Designing a minibinder against a Streptomyces flaveolus replication-relaxation family protein

Target sequence: MTDVETGSRDRLAVAVLTQYRMATTEQMHLILSPDVRIEQTRRRLVKLRGEGLIDRVTLPQAGRTRVWHATR

Starting binder, 75 residues: MIVIIQIENGYISLLPIMRPRGPSFLHEMELYRIKDTEKGLKEAKKSAEVIAELWRSINKDSPDNGVEIIIVNLN

Computed backbone of the complex, before any changes:
């Protein structure tokens, strides 16, 4: 379940961004895995970006909030 | 989409609202919350423009690709 769950959450992340177009790291965390530390979600999103499936913009503010979206 | 810059109780919140309202499991949630200062408001306005540009780009084929930025002061 855990190994399958990892691939399942990757698919869910891409599906969420395809359907809703954009979401912050924090919003993706609440959707994907609210019970664990946000660092797991952050790692997943960075991995998916490295694979070319999603990307992000960084908001111009001190907190550097990142908003993710699916690649075109 | 409406991007709300909400000012309340000494803080500024940036809230993207999608219309019509989507499924309840994906609530409109603030993107961030910062202190209500002149610099903070400038940052919120710039951030709202970044969000607006992103929305227009990824929804170019949608009839609901418009974006409005609104400042709401509740103090």
């Amino acid at each position: 379940m855990t190994d399958v769950e990892t691939g399942s959450r990757d698919r869910l992340a891409v599906a969420v961004l395809t359907q809703y177009r954009m979401a912050t790291t924090e919003q993706m965390h609440l959707i994907l895995s609210p019970d664990v530390r946000i660092e797991q979600t952050r790692r997943r999103l960075v991995k998916l970006r490295g694979e070319g499936l999603i990307d992000r913009v960084t908001l111009p503010q001190a907190g550097r909030t990142r908003v993710w979206h699916a690649t075109r | 989409m409406i991007v709300i810059i909400q000012i309340e109780n000494g803080y500024i919140s940036l809230l993207p609202i999608m219309r019509p309202r989507g499924p309840s499991f994906l609530h409109e949630m603030e993107l961030y919350r910062i202190k209500d200062t002149e610099k903070g408001l400038k940052e919120a306005k710039k951030s709202a423009e970044v969000i607006a540009e992103l929305w227009r780009s990824i929804n170019k084929d949608s009839p609901d690709n418009g974006v409005e930025i609104i400042i709401v002061n509740l103090n």

The site centred on a hydrophobic patch formed by target M22, V57, L59, P60 and V67, bordered by Y20, R21, Q27, Q61 and H69. The starting binder, the first lead, covered it mainly with its helix and third strand. Nothing was measured: all structures and effects on binding were computed predictions.

1. F25->W and K60->T altered binder loops. F25 had no stable target contact, and K60 lay near the like-charged target R72. With both installed, the binder was predicted to be equivalent, and neither was kept. Neither new residue engaged the target, suggesting that the charge repulsion had mattered little.

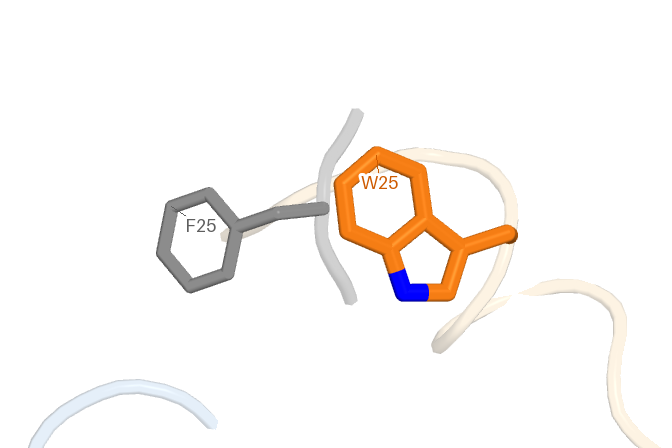
F25->W, with the old binder overlaid on the new pose, the old side chain gray and the new orange; target residues, blue in close-ups, are too distant to appear. Only one of the repeated predictions is pictured each time, with dashes for its possible hydrogen bonds; only those that persist from model to model count as bonds in the text.

2. L14->V, M29->L, L31->N and V50->M came together. L14 had grazed target L59, M29 met target Q27, L31 covered target T24 and L59, and V50 rested on target V57, L59 and P60. The prediction, in summary, was a large setback. No reliable pose emerged; a polar group at position 31 was one plausible cause among several.

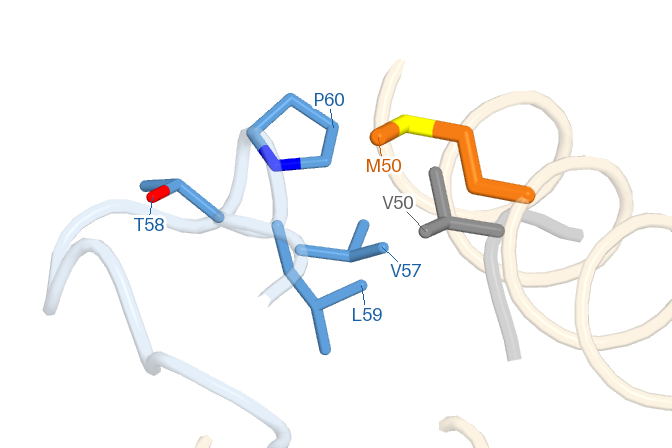
V50->M beside target V57, T58, L59 and P60.

3. V50->E alone replaced the helix valine lying against target V57, L59 and P60. Computed against the current lead, the outcome was negative for binding. The binder could not be placed with confidence, probably because burying a carboxylate against hydrocarbon strips away its water without compensation.

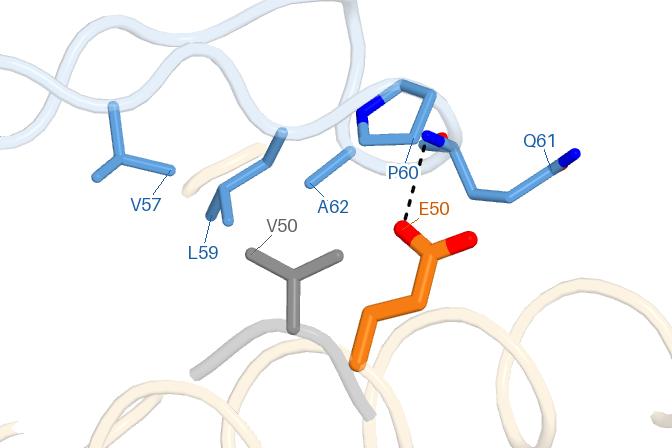
V50->E beside target V57, L59, P60, Q61 and A62.

4. N65->D changed a loop residue with no lasting target contact. The predicted result was an improvement in binding, and this mutant became the current lead. Binder M18 now met target M22 and binder P20 met target Q19 and Y20, while binder L54 left target M22 and binder K60 left target R72. D65 itself made no steady contact, so its role was unexplained.

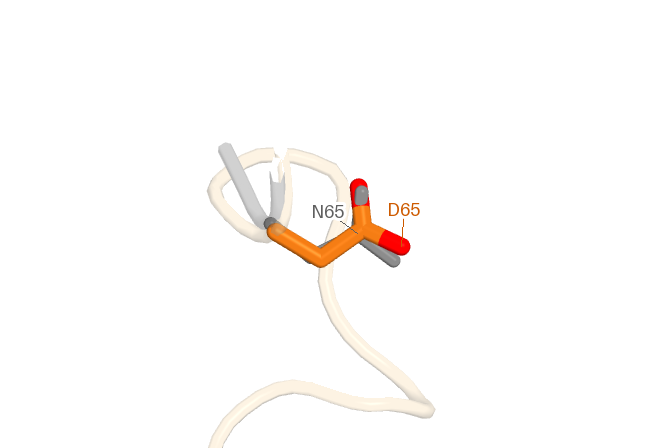
N65->D, with the old binder overlaid on the new pose and no target residue nearby.

5. R19->K, P20->E, L31->E and L54->M were combined. In the loop, R19 had brushed target R21 and P20 met target Q19 and Y20; L31 covered target T24, L59 and V67, and L54 touched target V57 and H69. The edits rendered the binder far less potent in the prediction, with no dependable pose. Charge at the hydrophobic position 31 was a likely contributor, though not isolated.

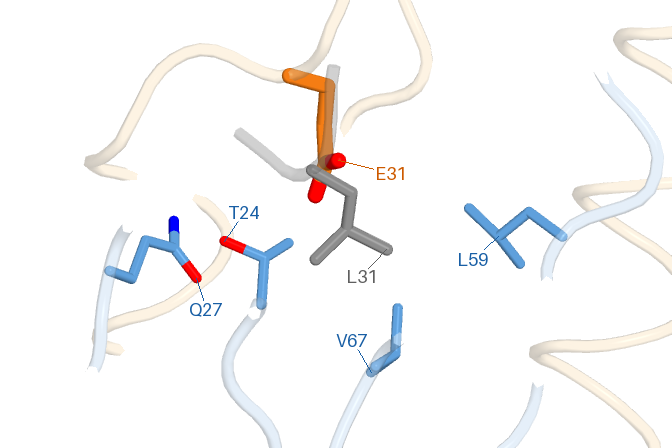
L31->E beside target T24, Q27, L59 and V67.

6. V50->E was repeated on the current lead, where the valine still touched target V57, L59 and P60. This sequence was predicted to bind far more loosely. Its placement was uncertain, again consistent with a patch that disfavored charge.

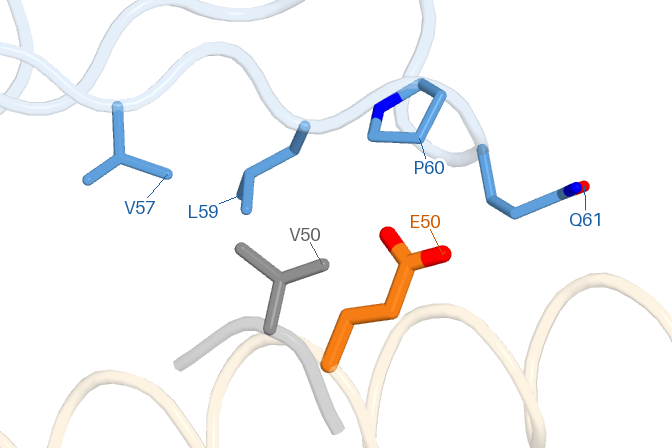
V50->E beside target V57, L59, P60 and Q61.

7. Y32->F, at a strand residue lying on target L59 and Q61, accompanied V50->E over target V57, L59 and P60. With these installed, the binder was expected to prove far inferior. No trustworthy pose was found. Since V50->E alone had done comparable harm, little could be learned about the phenylalanine.

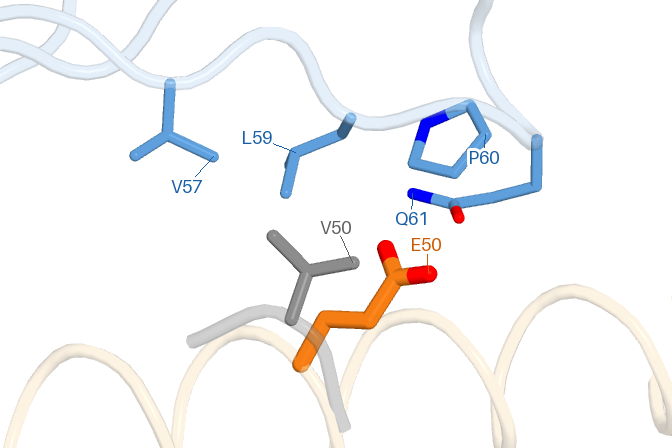
V50->E with target V57, L59, P60 and Q61.

8. M29->H and I51->W replaced a strand residue touching target A23 and Q27 and a helix residue seated among target M22, L59 and V67. In sum, the prediction was a severe setback. The binding mode was unresolved. Tryptophan may have overfilled the isoleucine's space, although the histidine could also have contributed.

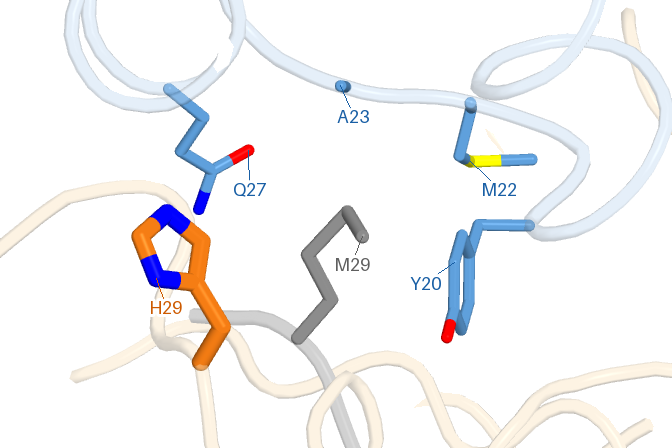
M29->H, overlaid on the earlier pose, with target Y20, M22, A23 and Q27.

9. Y32->W enlarged the ring that lay on target L59 and Q61. Relative to the current lead, the computed outcome was strongly negative. No pose was well supported, but the single edit suggested that an indole fitted poorly where a six-membered ring had sat.

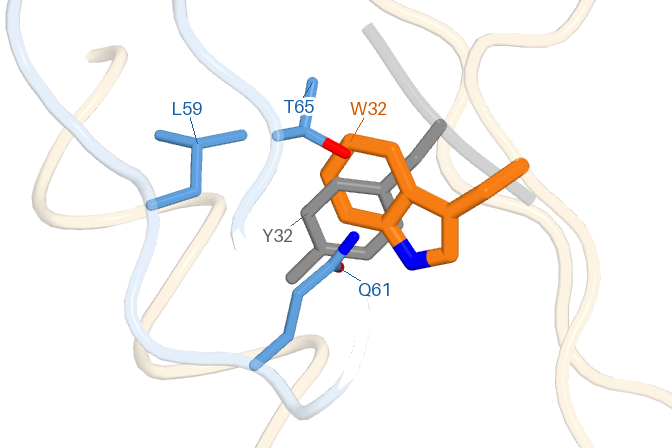
Y32->W beside target L59, Q61 and T65.

10. E43->R reversed the charge of a helix residue that touched target Q61 and hydrogen-bonded to the backbone of target A62. The expected result was weaker binding. R43 still met Q61, but the hydrogen bond was gone, and new contacts elsewhere did not compensate. The backbone probably needed an acceptor, which arginine's side chain could not supply.

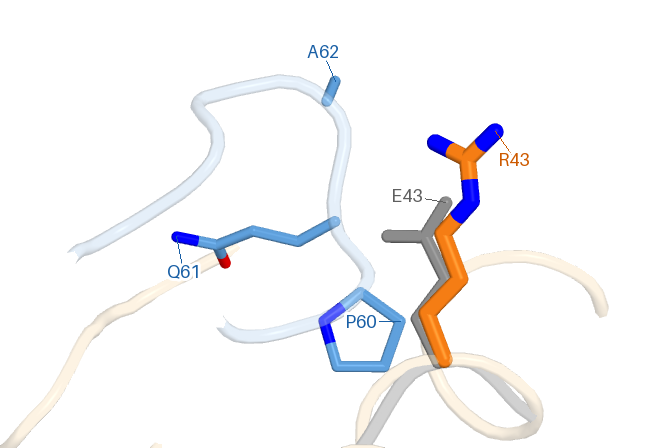
E43->R beside target P60, Q61 and A62.

11. L14->F enlarged a second-strand residue that only just reached target L59. The edit lowered the binder's predicted potency. F14 did settle against L59, and other packing was gained, but binder P20 left target Q19 and Y20, and binder R21 lost its backbone hydrogen bond to target Q19. The added bulk may have cost the loop its fit.

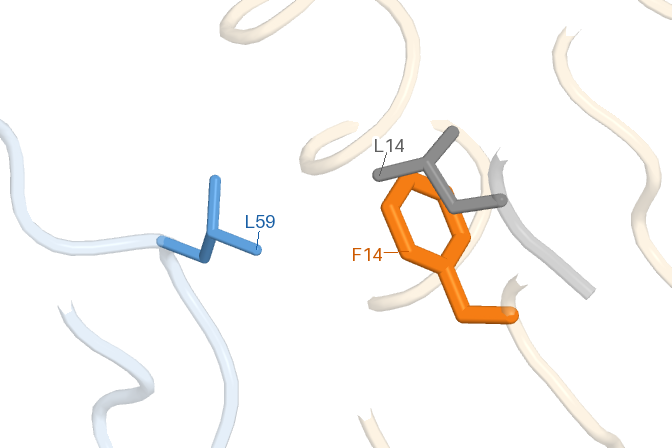
L14->F beside target L59.

12. Y32->F, W55->Y, S57->K and N73->D were made together. Y32 had touched target L59 and Q61, and W55 target R21 and M22; the others had no regular partner. The sequence was predicted to bind more tightly and became the current lead. F32 retained both contacts, implying that the hydroxyl was dispensable. Y55 kept target M22, K57 grazed target H69, and binder L54 and I58 gained target M22 and R21, respectively. The helix may have seated better, but no single edit could be credited.

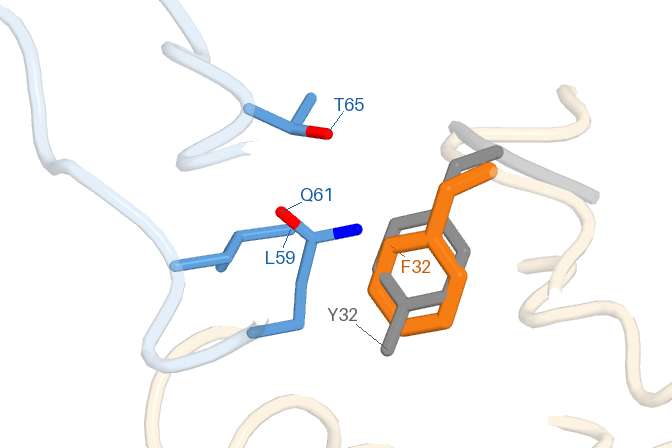
Y32->F beside target L59, Q61 and T65.

13. S47->L and I58->T altered the helix, where S47 had met target L59 and I58 target R21 and H69. With both in place, the binder was modelled as far inferior, and its position was indeterminate. Crowding at 47 or reduced nonpolar surface at 58 could have been responsible.

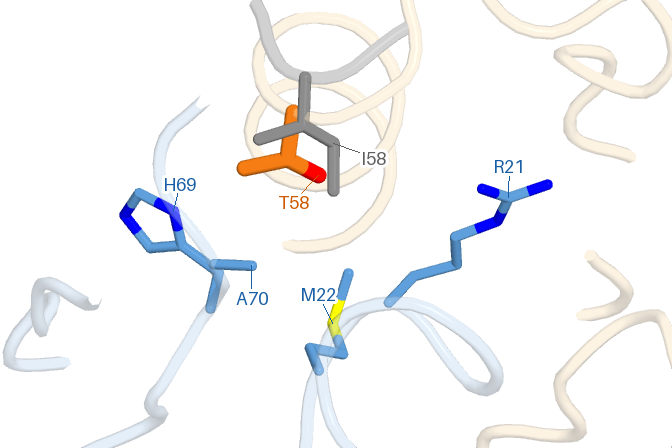
I58->T beside target R21, M22, H69 and A70.

14. V50->E was applied to the current lead, again over target V57, L59 and P60. The prediction amounted to a major setback. No secure pose resulted, suggesting that the edits of mutant 12 had not relieved the need for a nonpolar residue here.

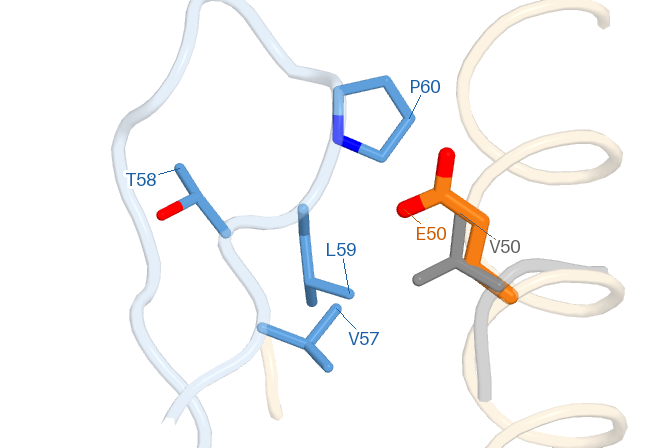
V50->E beside target V57, T58, L59 and P60.

15. P20->I, F32->W, S47->A and L54->A were combined. P20 had touched target Q19 and Y20, F32 target L59 and Q61, S47 target L59, and L54 target M22, V57 and H69. Computed against the current lead, the outcome was sharply negative, with no convincing pose. Tryptophan at 32 had already been harmful alone, and shortening L54 probably removed useful packing.

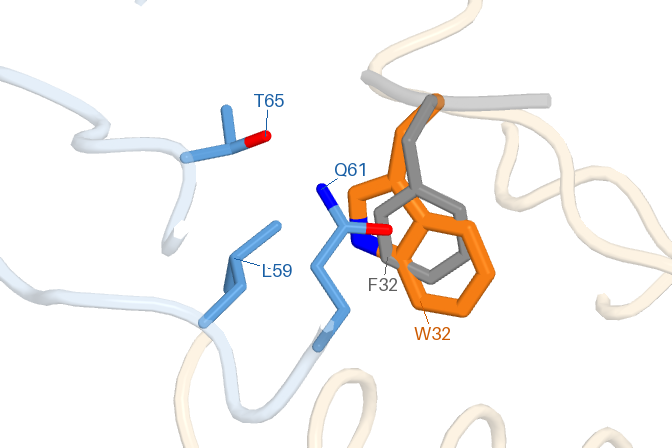
F32->W beside target L59, Q61 and T65.

16. R19->F and S47->N replaced residues that brushed target R21 and rested on target L59, respectively. The modelled result was a large loss of binding. The binder shifted: F19 met target Y20, N47 met target P60 and Q61, and binder P20 lost its partners. As in mutant 13, position 47 may have lacked room, though neither mutant isolated it.

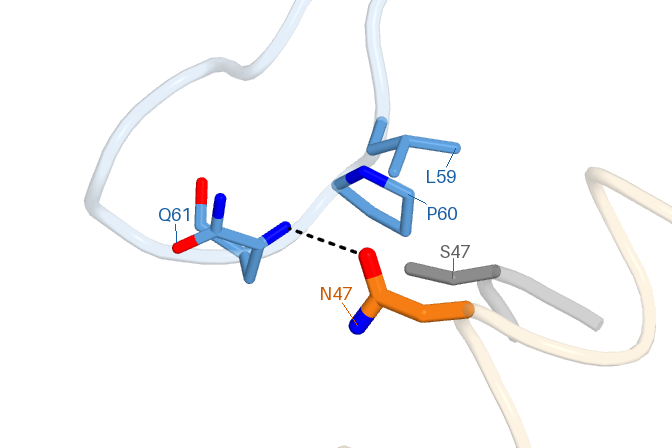
S47->N beside target L59, P60 and Q61.

17. P16->I and M18->V changed the second strand, where P16 had no persistent contact and M18 touched target R21 and M22. The pair rendered the binder more potent in the prediction, making it the current lead. I16 took over target M22 while V18 kept target R21; binder Y55 gained target R21, and binder L31 lost target V67. The β-branched residues plausibly favored the strand while sharing the methionine's work.

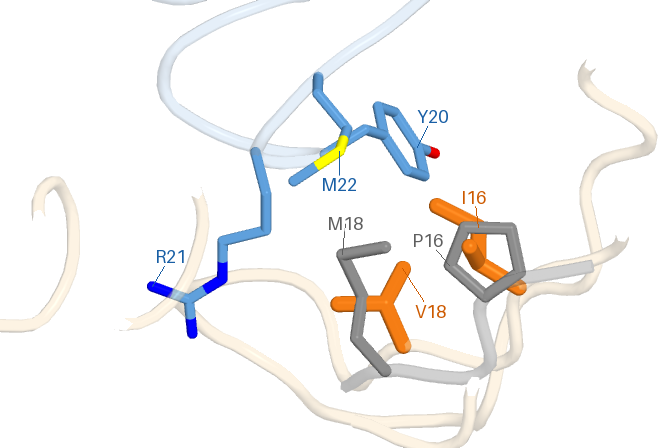
P16->I and M18->V beside target Y20, R21 and M22.

18. Q6->K changed a first-strand residue lacking any stable target contact. The sequence was predicted to bind about as tightly, and the edit was not kept. K6 likewise found no partner, consistent with a position outside the interface.

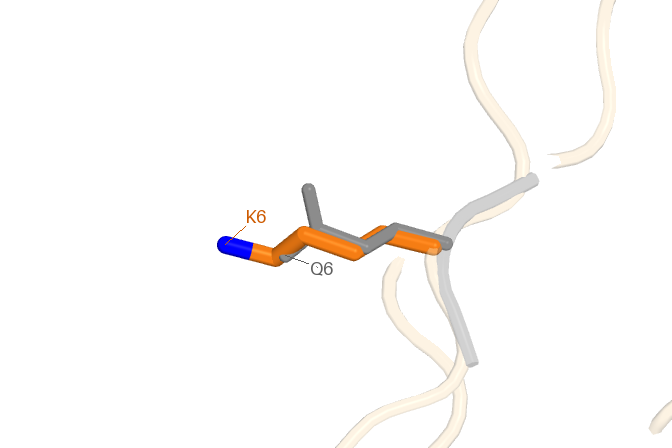
Q6->K, with no target residue close enough to draw.

19. S24->P, at a loop position with no steady partner, accompanied V50->E over target V57, L59 and P60. With these installed, the binder was predicted to be inferior. P24 reached target Y20, and binder P23 and K46 gained contacts, but E50 kept only target P60, and binder L31 lost target L59. Gains at the rim apparently could not repay losses at the hydrophobic centre.

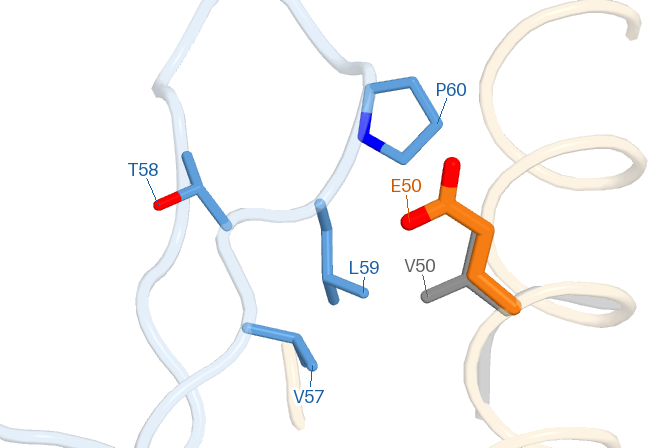
V50->E with target V57, T58, L59 and P60.

The best design was mutant 17, predicted to bind far better than the start and with a confidently modelled interface. It carried P16->I, M18->V, Y32->F, W55->Y, S57->K, N65->D and N73->D.

Final sequence: MIVIIQIENGYISLLIIVRPRGPSFLHEMELFRIKDTEKGLKEAKKSAEVIAELYRKINKDSPDDGVEIIIVDLN

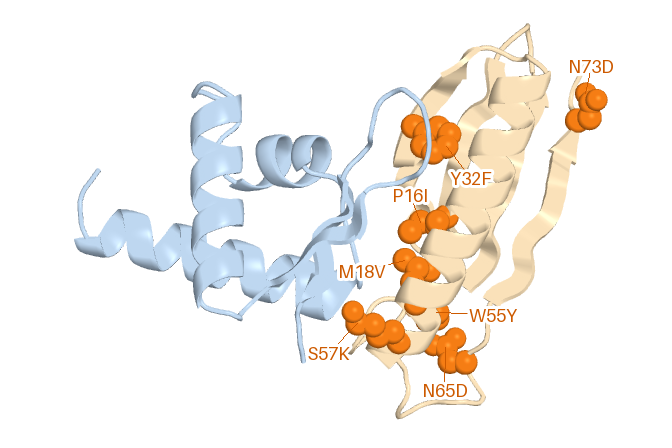
The final complex, with the target pale blue, the binder pale orange and side chains that differ from the start as orange spheres.

The predictions favored close nonpolar cover of target M22, V57, L59, P60 and V67, supplied by the aliphatic binder residues L31, V50, I51 and L54. They favored a single aromatic ring at binder position 32 and a hydrogen-bond acceptor at 43 for the backbone of target A62. Aspartate at 65 helped for unclear reasons. Combined edits gave more tentative support to a small residue at 47, β-branched residues at 16 and 18, and tyrosine at 55. At the rim, binder residues 19 to 21, I58 and N59 held target T18 to R21 through packing and hydrogen bonds.

The predictions most consistently disfavored glutamate at binder position 50. They also disfavored tryptophan at 32, arginine at 43, phenylalanine at 14 and, less certainly, polar residues at 31 or extra bulk at 47 and 51. New contacts were a poor trade when they came at the expense of the central packing or the hydrogen bonds beside it.